Our target was a glyoxalase from Thiotrichales, with this sequence: MLETLKKPGRFCWNGLVTHDVDGAKQFYSELFGWQMEDTVCGEMSLTILSVDGDEIGDIMKMPEDVGETPSMWGGYVTVEDVDLSAARAVKMGGAICVPAQDIPDCGRFCVIKDPQGAMLSLFSHSK

The starting design was a 64-residue minibinder: KKKKEYMALMWAMQLYAYLREIDEEAAKKVLKYIKKLSKSDDKEFRKVVKSLLKKGIEIFEEEN

A model of the two together, with the target as the first chain:
Amino acid sequence: MLETLKKPGRFCWNGLVTHDVDGAKQFYSELFGWQMEDTVCGEMSLTILSVDGDEIGDIMKMPEDVGETPSMWGGYVTVEDVDLSAARAVKMGGAICVPAQDIPDCGRFCVIKDPQGAMLSLFSHSK
Amino acid sequence: KKKKEYMALMWAMQLYAYLREIDEEAAKKVLKYIKKLSKSDDKEFRKVVKSLLKKGIEIFEEEN
């Protein structure tokens, strides 16, 4: 990951959850020239997206039974301290949707919701 | 390898939080999907999955 993406306030990762992984892979590789690497996480298939060797996000399959939910992108923003940023978000009228949790050897993560109802993931990188 | 698995888990939790507000049945199906991640061969990853499920359930239950 580029060092500039670890600066607080920058988007550092983006994930796509889609009903058609193969279609999305073809669409975005043609549209943007993104490189695609298929991998497996437990029973879950995952496609890692990269540009010039830099990983930028992933594609995951939407569960089959979720029907009408639109395919969507979601973002992660780097912060210095997930706990402080989440607490401040709540004071500013937002909410915590997924409480802060250590991710071994990677960092710490939570999900917040802004006062207008939009969700965003926050991530602090380990040193 | 490990980072990629944790990123997938974090995405699934975000999707679950979103769906809980608009389609409870869909959210339950995503929750089942997250629970399948607890079958990973990685013991530490399994612990994280279980911790997130407990923490996420507690937060969402408070909206009752």

The site was a face of target strands, rich in hydrophobic residues such as W13, V17, M60, Y76 and F123, and bordered by loops. The binder laid its first helix across the strands, while its second and third helices reached toward the rim. Every structure and every effect on binding that I describe was computed, not measured. Each step modified the best design so far, which I'll call the template.

We began with K29G, and the call was that predicted binding went up. In the binder's second helix, lysine had rested against the target's D65 and hydrogen-bonded to its backbone. Glycine hardly reached it, but the binder's K4 and M7 gained contact with the target's L46. Perhaps removing the side chain let the binder settle differently. K29G joined the template.

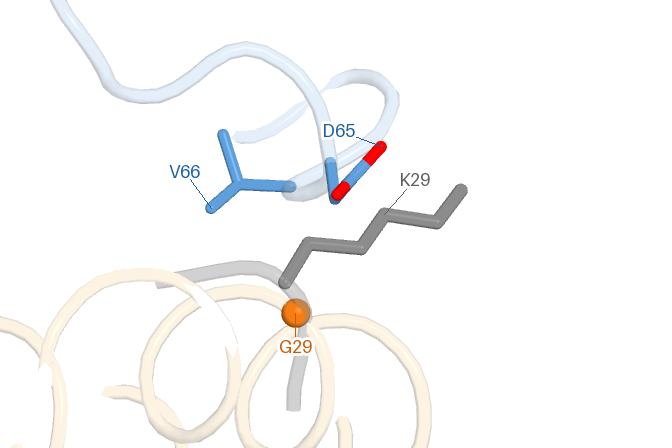
K29G near the target's D65 and V66, with the old side chain gray, the new one orange and target residues blue. The close-ups each come from a single predicted structure, whose polar contacts are dashed; the discussion ignores those that don't recur across predictions.

Given M7W, L15I and K32Y together, the binder was predicted to bind worse. In the first helix, W7 reached the target's Y76 and F123, while I15 traded the target's M62, P63 and M72 for V17. Y32 found no lasting partner, and the binder's W11 lost its hydrogen bond to the target's D58. I couldn't blame any one substitution.

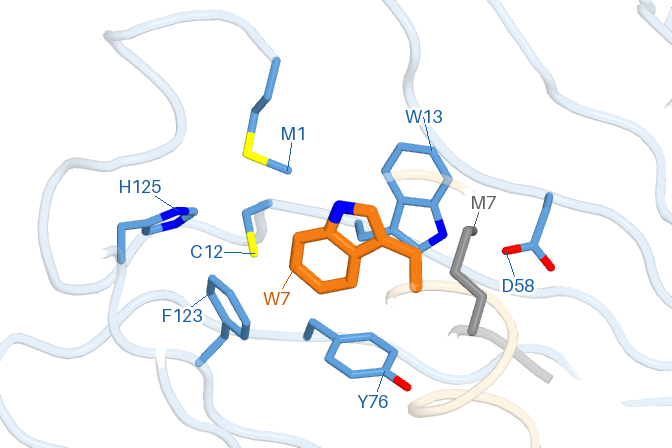
M7W with the target's M1, C12, W13, D58, Y76, F123 and H125.

E21V, compared with the template, produced far looser predicted binding. Glutamate, late in the first helix, had formed a salt bridge with the target's K113, which valine cannot do. No reliable pose emerged, so the importance of that charge pair was an inference.

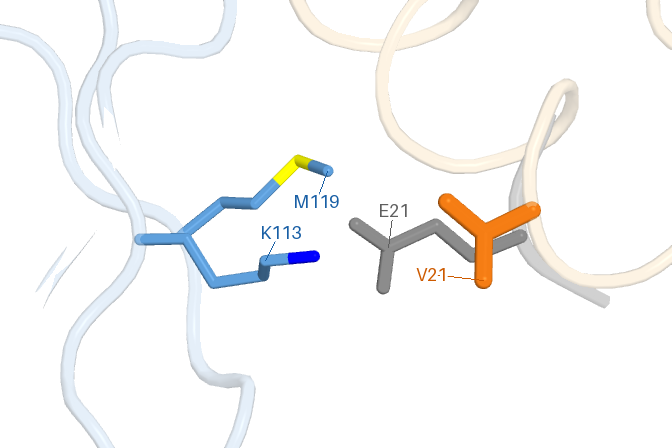
E21V beside the target's K113 and M119.

The calculation said Y33E weakened the interface. The second-helix tyrosine had lain against the target's M44 and P63, and glutamate kept only P63. A charged group was probably a poor substitute for a ring on that nonpolar patch.

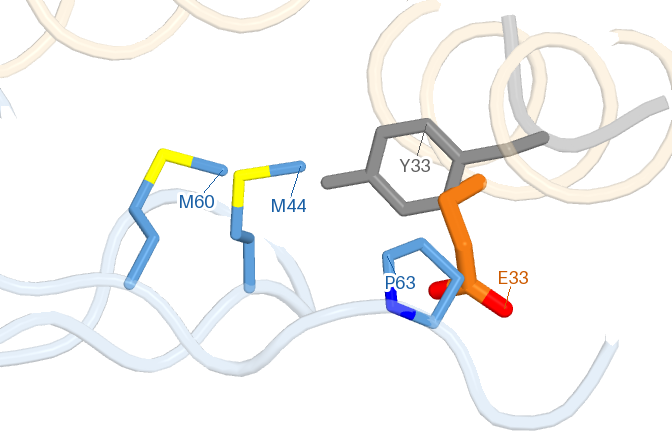
Y33E with the target's M44, M60 and P63.

I'd call the next step, A8G with L19Y and E21D, a predicted loss for binding. Position 8 only grazed the target either way. Y19 kept the target's T69 but lost V66, and the shorter D21 scarcely reached its K113. Losing that salt bridge was a plausible cause, though glycine may also have loosened the helix.

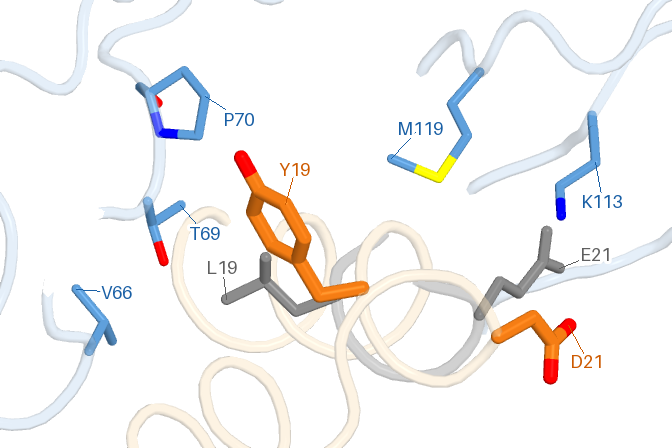
L19Y and E21D with the target's V66, T69, P70, K113 and M119.

Then came G29Y: predicted binding deteriorated. Tyrosine restored contact with the target's D65, while the binder's M7 let go of the target's L46. Both lysine and tyrosine had now fared worse than glycine, suggesting that bulk here got in the way.

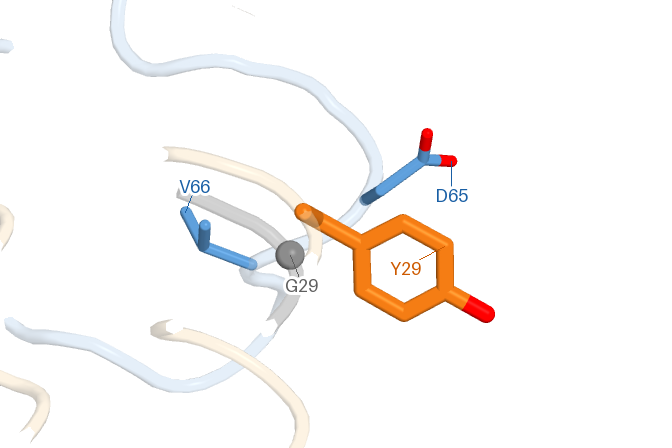
G29Y near the target's D65 and V66.

For M7W, Y33F and E44S, the call was that predicted binding stayed flat, and we kept the template. W7 again reached the target's Y76 and F123, and F33 held its M44 and P63 without needing a hydroxyl. In the third helix, S44 gave up the target's P104 but removed a negative charge near its D105. Gains and losses may have cancelled.

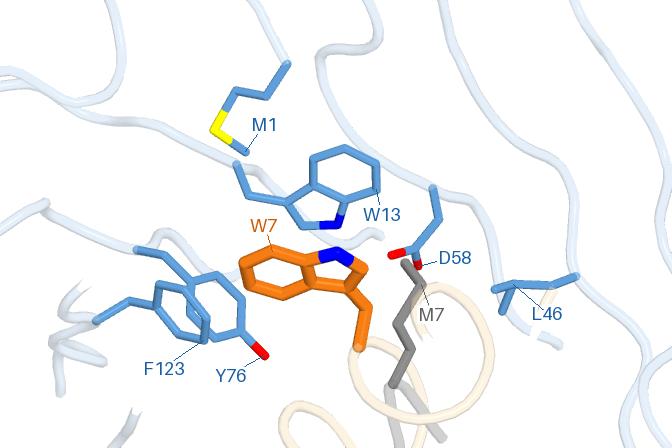
M7W with the target's M1, W13, L46, D58, Y76 and F123.

With M10I, W11F and I59K, the binder was predicted to bind worse. The pose shifted, and position 10 left the target's Y76, I103, F109 and F123 for V17, M60 and P63. F11 still touched the target's Y76 but lacked the indole nitrogen that could bond to D58, and K59 lost the target's P99. Changing neighbouring central residues may have upset the helix's seating, though neither was tested alone.

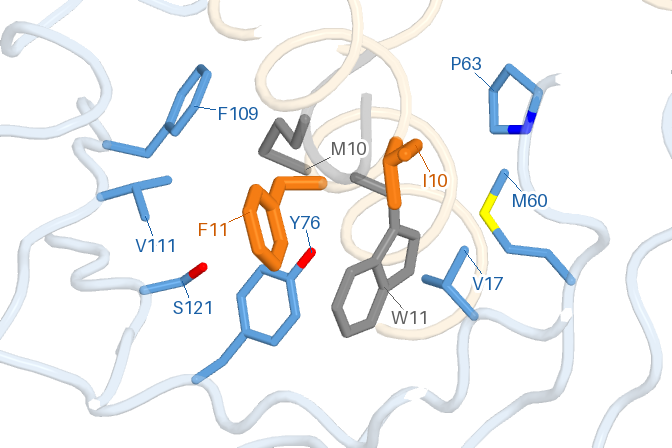
W11F and M10I with the target's V17, M60, P63, Y76, F109, V111 and S121.

E44Y gave looser computed binding than the template. Glutamate had touched the target's P104 and sat near the like-charged D105, so removing its charge might have seemed helpful. But the tyrosine design had no dependable pose, leaving no contacts to explain the result.

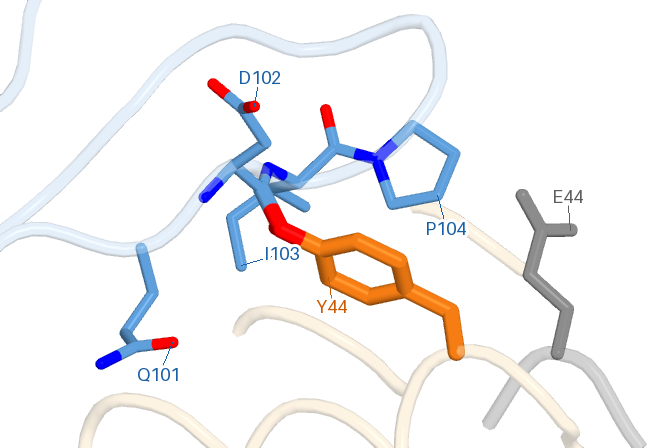
E44Y beside the target's Q101, D102, I103 and P104.

The prediction for E5N, L15I and Y18F was a greatly weakened interface. E5 had only brushed the target's C41, whereas L15 and Y18 both leaned on its M72. Disturbing that shared patch could have mattered, but again the pose was too uncertain to say.

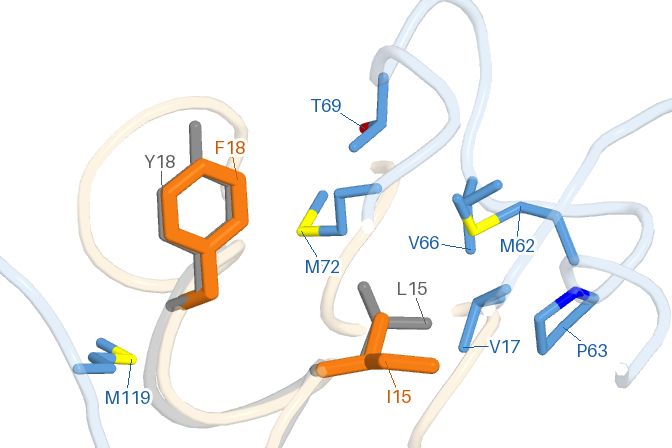
L15I and Y18F with the target's V17, M62, P63, V66, T69, M72 and M119.

I'd call K4R, M7F and K55N together a large predicted win. Lysine 4 had hydrogen-bonded to the target's T39, whereas arginine formed salt bridges with its E37 and E55. Methionine 7 had touched the target's W13 and L46, whereas phenylalanine nestled among M1, W13, Y76 and F123 and made a backbone hydrogen bond to Y76. N55 largely withdrew from the target's P99 and Q101. Charge pairing and aromatic packing both looked helpful, but I couldn't divide the credit. All three entered the template.

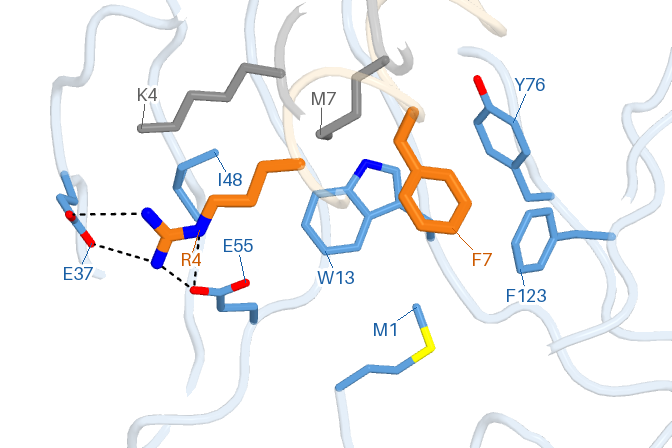
M7F and K4R with the target's M1, W13, E37, I48, E55, Y76 and F123.

Next was L15A: predicted binding fell sharply. In this template, leucine lay against the target's V17 and M72, and alanine made no steady contact. A methyl group was presumably too small to cover that hydrophobic patch.

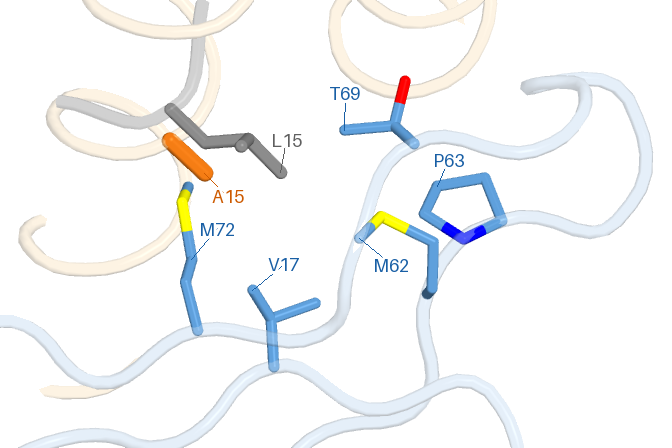
L15A with the target's V17, M62, P63, T69 and M72.

The call for R4L was that predicted binding went far down. Leucine touched the target's C41 and I48 but surrendered the salt bridges to E37 and E55, and the binder's F7 slipped off the target's M1 and F123. This acidic spot seemed to need a positive partner.

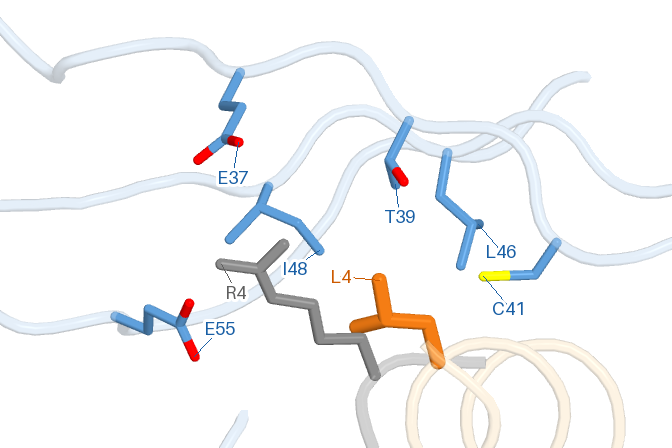
R4L with the target's E37, T39, C41, L46, I48 and E55.

Given Q14E, the binder was expected to bind about as before. Like glutamine, glutamate sat against the target's V111 and M119 and hydrogen-bonded to S121. Their similar shapes apparently made the charge tolerable.

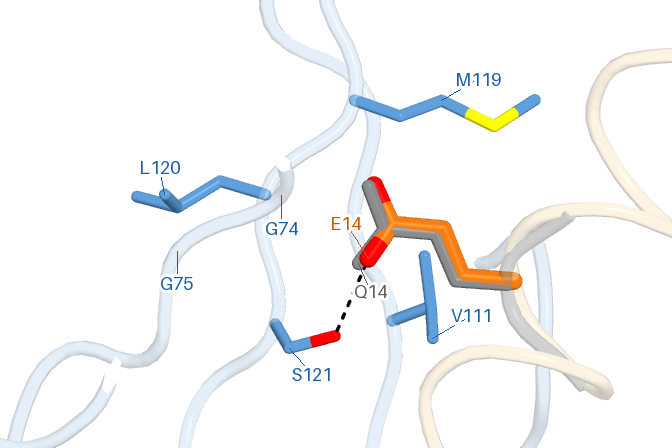
Q14E with the target's G74, G75, V111, M119, L120 and S121.

Q14N also produced computed binding roughly equivalent to the template's. The shorter asparagine lost the target's M119 but kept V111 and the bond to S121, which suggested that a polar tip mattered more than exact length. Glutamine stayed.

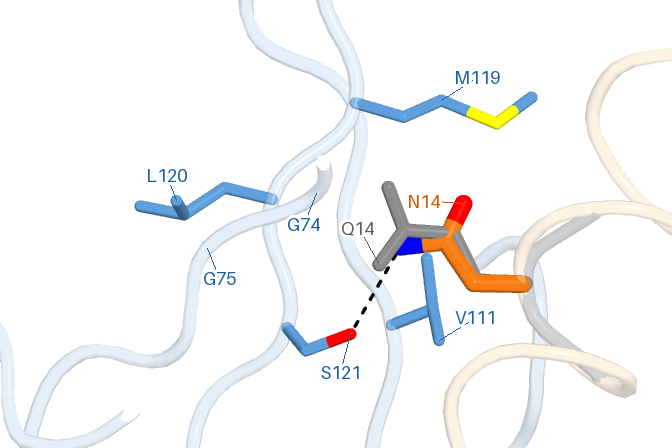
Q14N with the target's G74, G75, V111, M119, L120 and S121.

The calculation said L15R weakened the interface severely. Arginine left the target's M72 and gained a salt bridge to D58, along with backbone hydrogen bonds, but the pose shifted. Those new bonds apparently couldn't pay for putting a long, charged side chain in a hydrophobic spot.

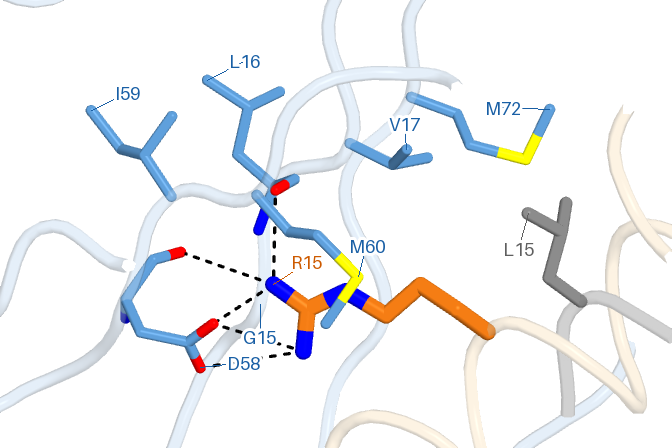
L15R with the target's G15, L16, V17, D58, I59, M60 and M72.

I'd call A12L a predicted winner for binding. Alanine, in the middle of the first helix, had barely reached the target's M60. Leucine rested against both M60 and P63, probably filling spare nonpolar space, and it joined the template.

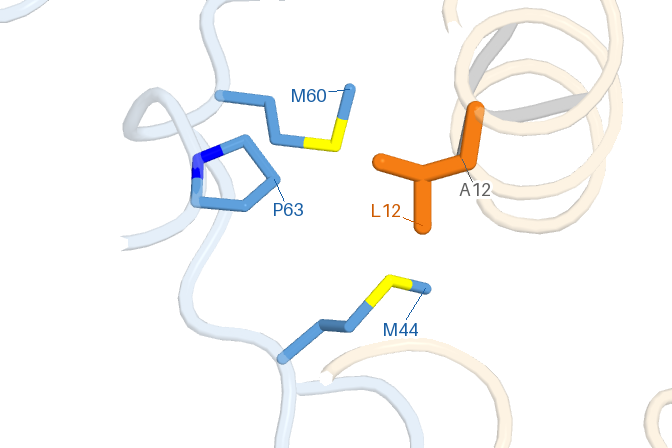
A12L with the target's M44, M60 and P63.

That gave us the best design overall, carrying K4R, M7F, A12L, K29G and K55N. Its predicted binding was far better than the starting design's, and its interface was modelled with confidence.

Here is its sequence: KKKREYFALMWLMQLYAYLREIDEEAAKGVLKYIKKLSKSDDKEFRKVVKSLLKNGIEIFEEEN

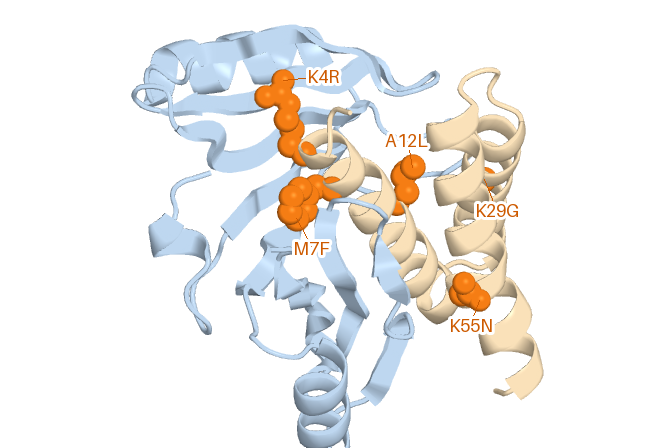
The whole final complex, with the target pale blue, the binder pale orange and side chains that differ from the start as orange spheres.

So what did this target want? The predictions favored a first helix with a hydrophobic middle and charge pairs toward both ends. The binder's R4 met the target's E37 and E55, and the binder's E21 met its K113. Between them, the binder's F7, M10 and W11 gathered around the target's Y76, although their individual contributions were never isolated. Leucine was favored at binder position 12, against the target's M60 and P63, and at 15, against V17. Binder position 14 accepted glutamine, glutamate or asparagine, each bonding to the target's S121. In the second helix, the predictions favored glycine at 29 and an aromatic ring at 33.

They argued against swapping the charges at binder positions 4 and 21 for hydrophobic residues, shrinking or charging 15, adding bulk at 29, and placing glutamate at 33 or tyrosine at 44. Above all, they favored a new contact only when its chemistry suited the patch and the central helix stayed seated.